Researcher: The site has an arginine on a helix, among hydrophobic residues and glutamates. What are the sequences?

Modeller: The target is a carrier domain-containing protein from Micromonosporaceae: MTDVFHRVRRVIATVAKIPEADIKPENPVTGLANVDSIVLLEVVARTELELGIEIDEEALFGIATVGEFVTACEQQLAEDEKGDNDGTTTQAAPDRAAGDVLRA

The starting nanobody is: QVKLEESGGGLVQAGRSLRLSCAASEHTDNVLFMGWFRQAPGKERESVAVIIWNSGRTSYADSVKGRFTISRDNAKKTLYLQMNSLKPEDTAVYYCAAEDLSPPGFQSWGQGTQVTVSS

A model of the two together, with the target as the first chain:
């Protein structure tokens, strides 16, 4: 948690150009300065790159605070280690390539 | 550094549609994001829509949600912006931009294409 939070906070601070000290777990993601839906998408993508994970879009829909986003990242890291729910359920998720996908 | 060239701008009546294209060439394998930005005279440049190049996930500015659609064609290395229900307020120079895996920030920009929406 502490390591993931620090990394997420740095990503947010860099992308949104705000001080890290202004970013707390209880902050609403939409309440941070300079953060709109476009900045949030960049934060998500940079965080995924930083952590080596892919967060389902459905998991992002319920996130209101920075702390909840960190928790979602931590849950995805844990799921990656267990291999749980890799497309064997009724979910409609498309085939997800490993992290070594062909670009462009 | 990816090279970007926009096309598809022009003069159009309010309520009509326009489609912008952005051809990407050179070093396209390093692109993380692409997006459309716009700048009206006397205003700061603003984000319109962005797409994560690899996954295709998108996000939009509130002012264009439901009217504009960003998309890409990986095979052609081309980014698109479909602009429906255009308003005079959409009048601006539209820029295609790309962000690499390097430090955050859109580093590569096209020259821009003018979109003018008449009343």

Numbering is sequential along each chain, with no antibody scheme. All structures and outcomes here are computed predictions, not measurements.

Researcher: Does the binder's Phe33→Trp with Pro104→Val retain, exceed or fall short of the starting binding?

Modeller: It is predicted to fall short. Phe33 in CDR1 rests on target Glu42 and Ala45, and Pro104 in CDR3 on target Thr14 and Arg46. The mutant has no reliable pose, and either the larger ring or the looser loop could be responsible.

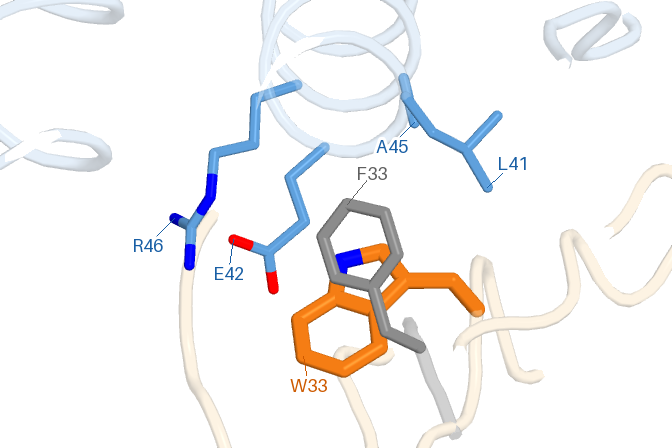
Phe33→Trp near target Leu41, Glu42, Ala45 and Arg46, with the old side chain gray, the new one orange and target residues blue. Only one of the repeated predictions is pictured each time, with dashes for its possible hydrogen bonds; the discussion ignores those that don't recur across predictions.

Researcher: Does Ser102→Thr in CDR3 disrupt association?

Modeller: No, predicted association is about the same. Both residues only graze target Arg46, so the extra methyl seems to matter little. The start remains the reference, the best design so far.

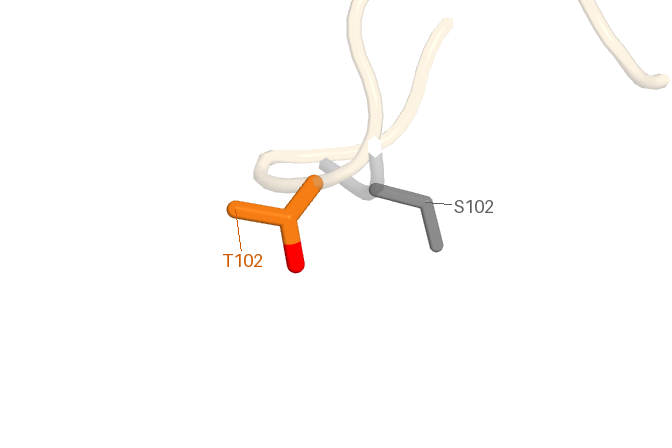
Ser102→Thr, with no target residue close enough to draw.

Researcher: Does Glu99→Tyr lose or gain affinity?

Modeller: It loses predicted affinity. Glu99 in CDR3 forms a salt bridge with target Arg46, despite lying near the like-charged target Glu42. Tyrosine cannot supply that charge, which may be why no dependable pose emerges.

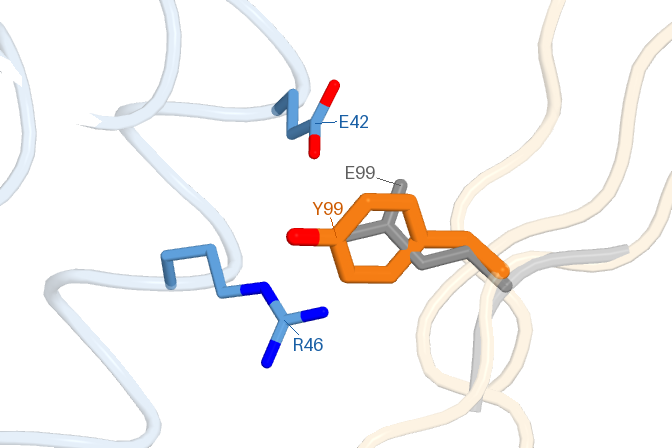
Glu99→Tyr laid onto the earlier pose, beside target Glu42 and Arg46.

Researcher: Is binding gained or reduced with Ile52→Arg and Arg57→Gly in CDR2?

Modeller: Reduced, in the prediction. Ile52 covers target Leu41 and Ala45. Arg57 touches Leu41, pairs with target Glu48 and hydrogen-bonds to the target's Ile55 backbone. The mutant's placement is uncertain. A charge on a hydrophobic patch could be costly, but the substitutions aren't separated.

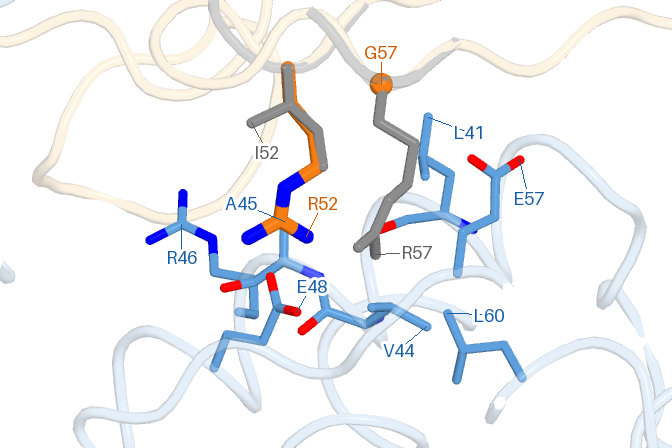
Ile52→Arg and Arg57→Gly laid onto the earlier pose, near target Leu41, Val44, Ala45 and Glu48.

Researcher: How does Arg57→Leu compare with the reference?

Modeller: It far exceeds it in predicted binding and becomes the reference. Leu57 gives up the arginine's contacts and lies against target Glu57. The pose shifts, bringing binder Leu32 onto target Ala45, Phe33 onto Leu41 and Ile52 onto Val44. I infer that this broader hydrophobic fit outweighs the lost salt bridge.

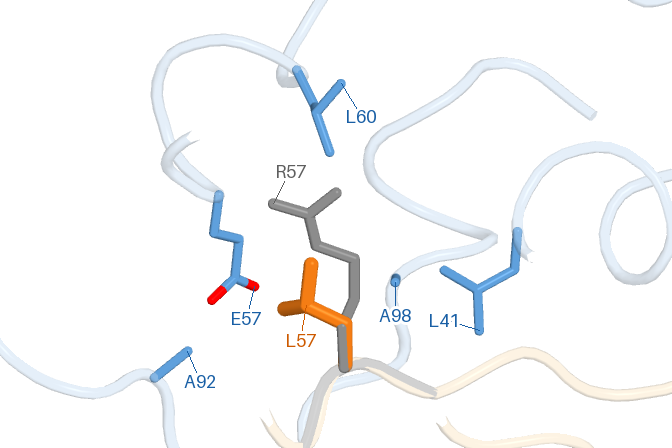
Arg57→Leu with the old binder laid onto the new pose, near target Leu41, Glu57 and Leu60.

Researcher: Does Phe33→Pro disrupt association?

Modeller: Yes, predicted association is severely disrupted. The phenyl ring covers target Leu41 and Glu42, whereas proline reaches only Ala45. Binder Phe106 picks up Glu42, but Leu32 leaves Ala45, Ile52 leaves Val44, and Pro103 loses its backbone hydrogen bond to target Arg46. The ring appears to support its neighbours' fit.

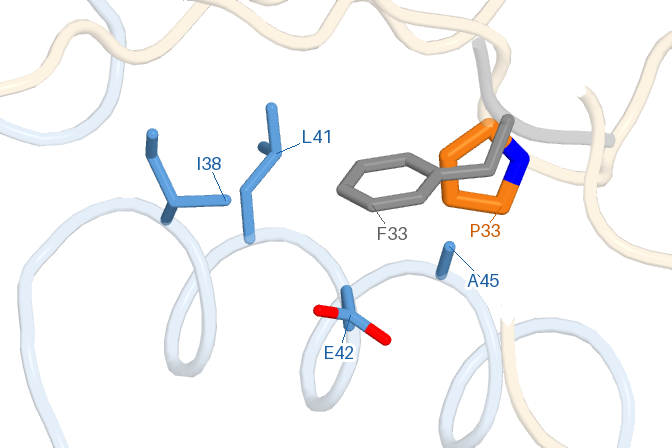
Phe33→Pro near target Ile38, Leu41, Glu42 and Ala45.

Researcher: What happens to affinity with Ser59→Lys and Pro103→Met?

Modeller: Predicted affinity drops sharply. Ser59 in CDR2 hydrogen-bonds to target Ser37 and sits against Ile38 and Leu41, while Pro103 in CDR3 bonds to Arg46 through its backbone. The mutant finds no convincing pose. Lysine may be too long for the serine's place, though methionine could contribute.

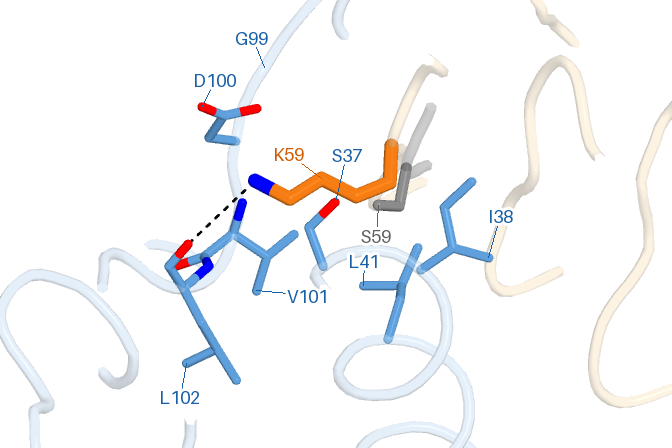
Ser59→Lys near target Ser37, Ile38 and Leu41.

Researcher: Is binding gained or reduced with Phe33→Tyr and Ser59→Leu?

Modeller: Greatly reduced, by prediction. Tyrosine adds a hydroxyl to the ring lying on target Leu41 and Glu42, and leucine removes the one that bonds to target Ser37. With no trustworthy pose, I can't divide the blame.

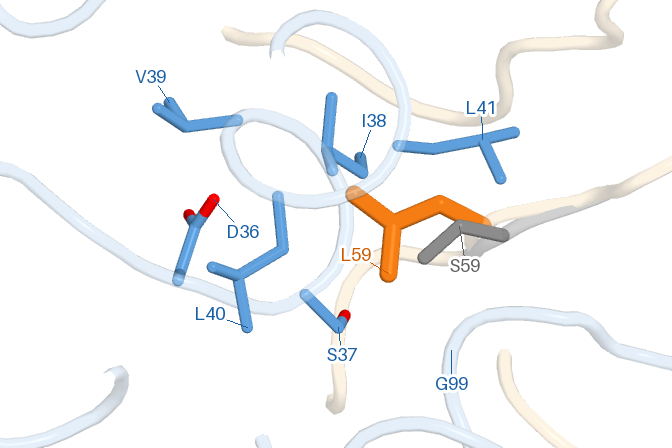
Ser59→Leu laid onto the earlier pose, near target Ser37, Ile38 and Leu41.

Researcher: Does Asp100→Thr with Pro104→Arg in CDR3 match the reference?

Modeller: It falls far short in predicted binding. Binder Asp100 makes a backbone hydrogen bond to target Arg46, and Pro104 leans on Arg46 and Thr14. The mutant isn't placed with confidence. Repulsion between the arginines or a changed loop shape are both plausible.

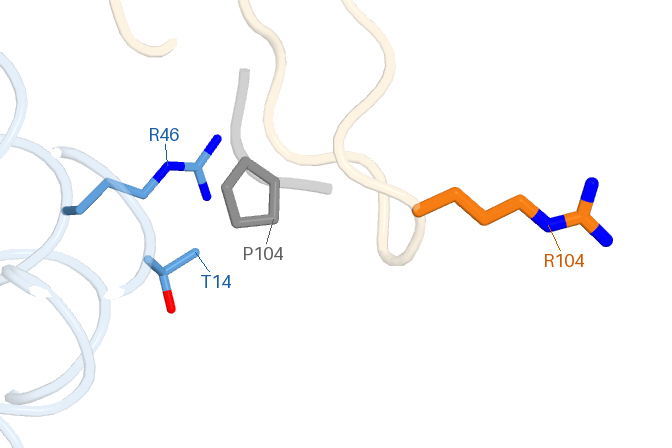
Pro104→Arg laid onto the earlier pose, beside target Thr14 and Arg46.

Researcher: Do Ile52→Met and Asp100→Glu disrupt association?

Modeller: Yes, the prediction is much weaker. Ile52 fits against target Leu41, Val44 and Ala45, and binder Asp100 bonds to Arg46. Both substitutions keep the general chemistry, yet the pose becomes unreliable, so shape may matter at one or both positions.

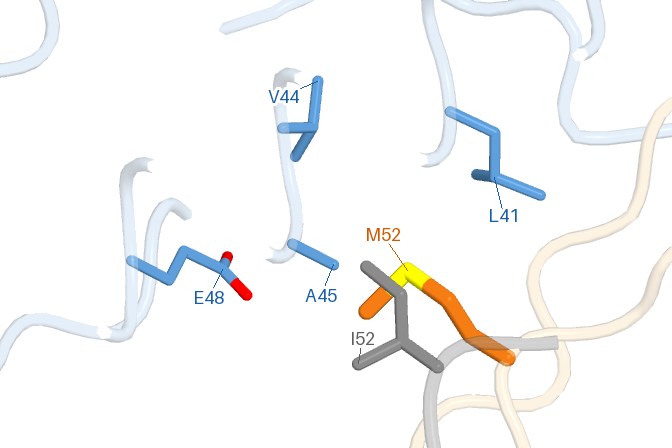
Ile52→Met near target Leu41, Val44, Ala45 and Glu48.

Researcher: Does Ser55→Met in CDR2 lose or gain affinity?

Modeller: It loses a great deal of predicted affinity. Ser55 only brushes target Glu54, and the mutant has no settled pose. So faint a contact doesn't explain the loss.

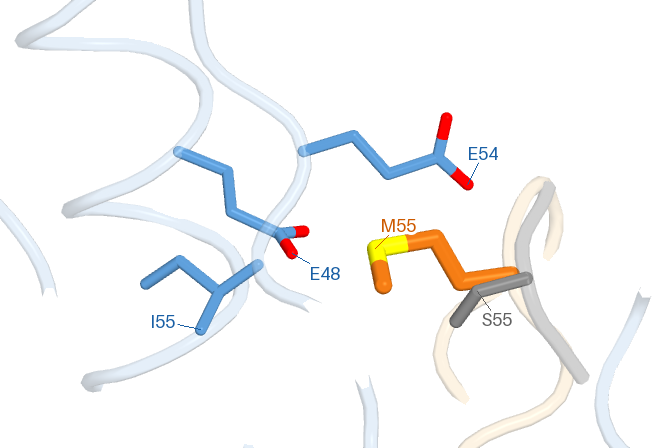
Ser55→Met laid onto the earlier pose, near target Glu48, Glu54 and Ile55.

Researcher: Is binding gained or reduced with Gly56→Asn next door?

Modeller: Predicted binding is greatly reduced. Gly56 has no lasting target contact, yet the mutant can't be placed reliably. Perhaps the CDR2 turn needs glycine's backbone freedom.

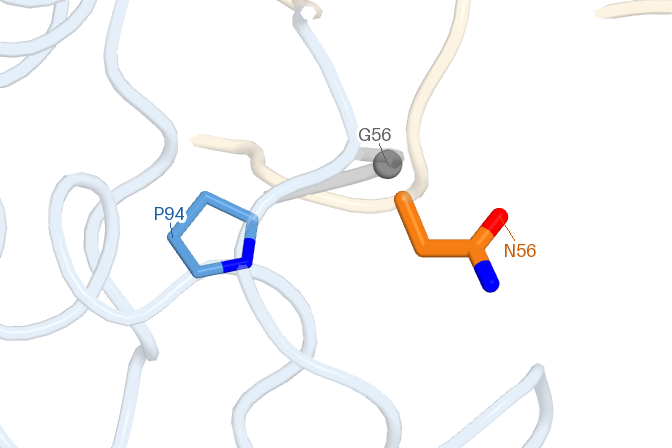
Gly56→Asn near target Pro94.

Researcher: Where does Leu32→His with Pro103→Ser stand against the reference?

Modeller: It exceeds it in predicted binding, and both substitutions carry forward. Leu32 in CDR1 touches target Ala45 and Arg46. His32 lies against Ala45, Glu48 and Leu49, hydrogen-bonding to Glu48 and the Ala45 backbone. Ser103 merely skims Arg46, and the backbone bonds to it from binder positions 100, 101 and 103 disappear. Binder Ser59 trades one hydrogen bond to target Ser37 for packing. This mutant alone can't tell us which substitution helps.

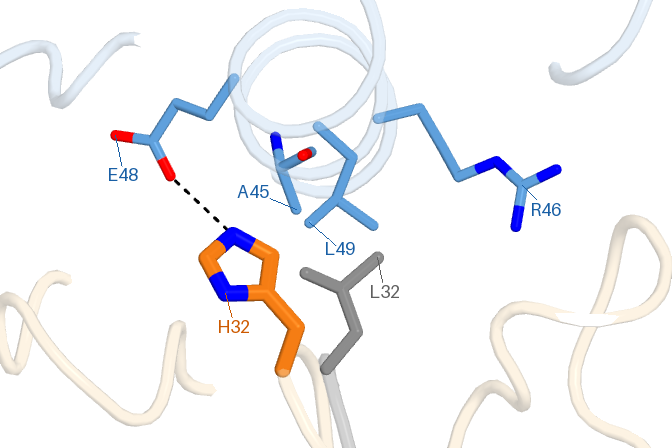
Leu32→His near target Ala45, Arg46, Glu48 and Leu49.

Researcher: Does reverting with His32→Leu disrupt association?

Modeller: No, predicted association is about unchanged. The histidine's hydrogen bonds go and leucine returns to target Ala45 and Arg46. Binder Asp100 and Leu101 regain their backbone bonds to Arg46, and Pro104 settles against it. The two arrangements seem comparable, which points to Ser103 for the previous gain, though its contacts don't explain why. The reference keeps His32.

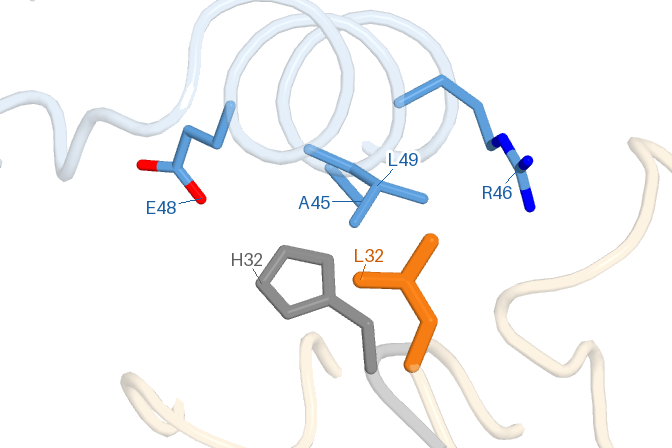
His32→Leu near target Ala45, Arg46, Glu48 and Leu49.

Researcher: Does Phe33→Tyr with Ser59→Thr lose or gain affinity?

Modeller: It loses heavily in predicted affinity. Tyr33 keeps the ring's packing and adds hydrogen bonds to the target backbone at Ile38 and Glu42. Thr59 bonds to target Ser37 and the target's Asp100, but lacks the serine's bond to the Ser37 backbone. Binder His32 loses its hold on Ala45 and its bond to Glu48. The new bonds may come at the expense of the overall fit.

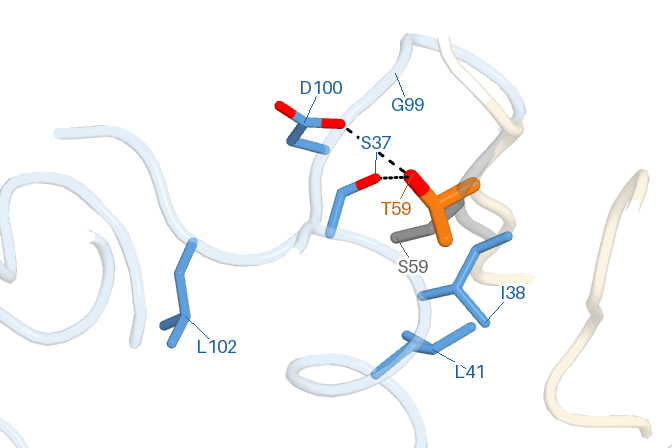
Ser59→Thr near target Ser37, Ile38, Leu41 and Asp100.

Researcher: Is binding gained or reduced with Ile52→Thr and Phe106→Leu?

Modeller: Much reduced, as modelled, with no credible pose. Threonine offers less hydrophobic surface than Ile52 to target Leu41, Val44 and Ala45. Phe106 in CDR3 scarcely meets target Glu42, but it could support the loop, so either may matter.

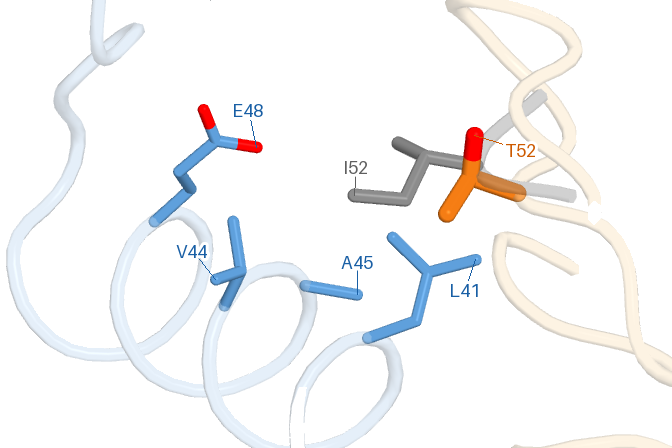
Ile52→Thr near target Leu41, Val44, Ala45 and Glu48.

Researcher: Does Ser59→Leu with Glu99→Phe keep up with the reference?

Modeller: Its predicted binding falls far short. The pair removes both the hydroxyl facing the target's Ser37 backbone and the charge paired with target Arg46. Losing these polar anchors may be why the pose is unresolved.

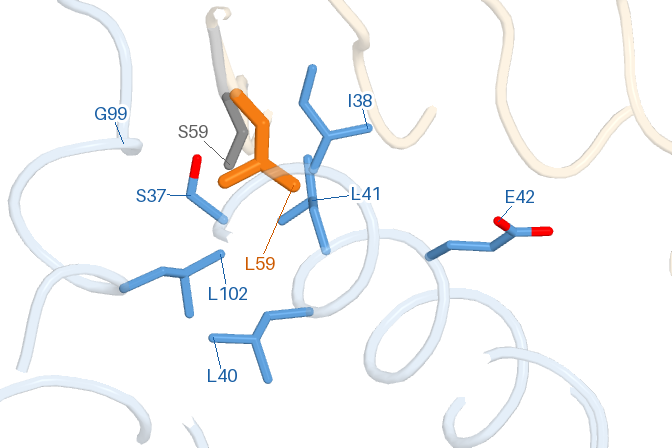
Ser59→Leu laid onto the earlier pose, near target Ser37, Ile38 and Leu41.

Researcher: Does Ser55→Gly disrupt association?

Modeller: Yes, predicted association weakens. Ser55 now grazes target Ala93, while glycine grazes Glu54, and binder Ser59 swaps packing on target Ser37 for a hydrogen bond. These small changes explain little. Since methionine also fares worse, serine may help shape the loop.

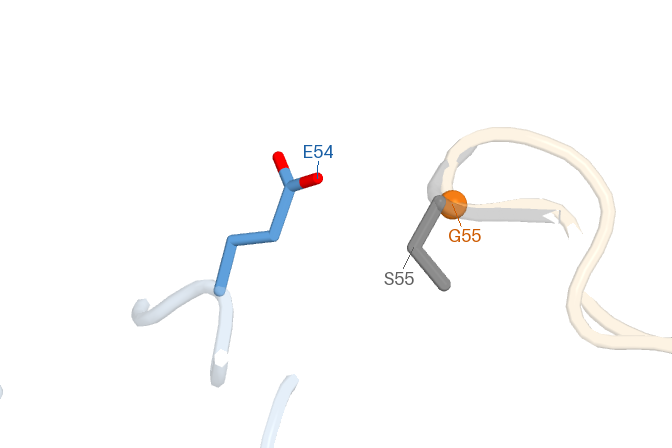
Ser55→Gly near target Glu54.

Researcher: Does Glu99→Lys lose or gain affinity?

Modeller: The predicted loss is large. Lysine might suit target Glu42, but it replaces the salt bridge to Arg46 with a like charge, and no firm pose results. Together with the tyrosine and phenylalanine mutants, this suggests that pairing with Arg46 matters more than avoiding Glu42.

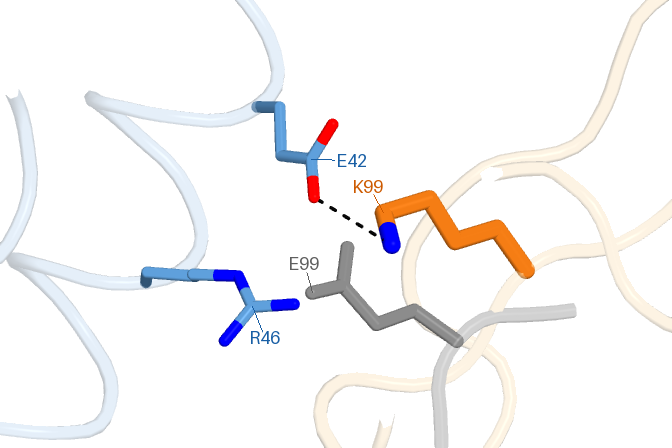
Glu99→Lys beside target Glu42 and Arg46.

Researcher: Which design is best overall?

Modeller: The one carrying Leu32→His, Arg57→Leu and Pro103→Ser. Its predicted binding is far better than the start's, with moderate confidence in the interface. Its sequence is: QVKLEESGGGLVQAGRSLRLSCAASEHTDNVHFMGWFRQAPGKERESVAVIIWNSGLTSYADSVKGRFTISRDNAKKTLYLQMNSLKPEDTAVYYCAAEDLSSPGFQSWGQGTQVTVSS

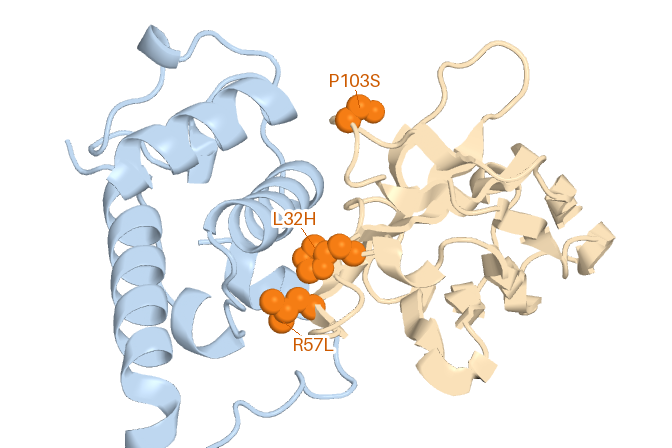
The final complex, with the target pale blue, the binder pale orange and side chains that differ from the start as orange spheres.

Researcher: What does this target want from a binder?

Modeller: The predictions favor hydrophobic cover over the target helix bearing Ile38, Leu41, Val44 and Ala45, supplied by binder Phe33, Val50 and Ile52, with framework Ser47 also against Ile38. Polar anchors flank it: the small Ser59 and the Tyr60 backbone at target Ser37, and the acidic Glu99 at target Arg46. They prefer leucine to arginine at binder position 57, accept histidine or leucine at 32, and appear to prefer serine to proline at 103.

They disfavor proline at 33, an aromatic or positive residue at 99, and the replacements tried for Ser55 and Gly56, although those two hardly contact the target. Larger residues at 33 or 59 and replacements for Ile52 or Pro104 also look risky, but that evidence comes only from paired substitutions. Extra hydrogen bonds alone don't ensure better predicted binding.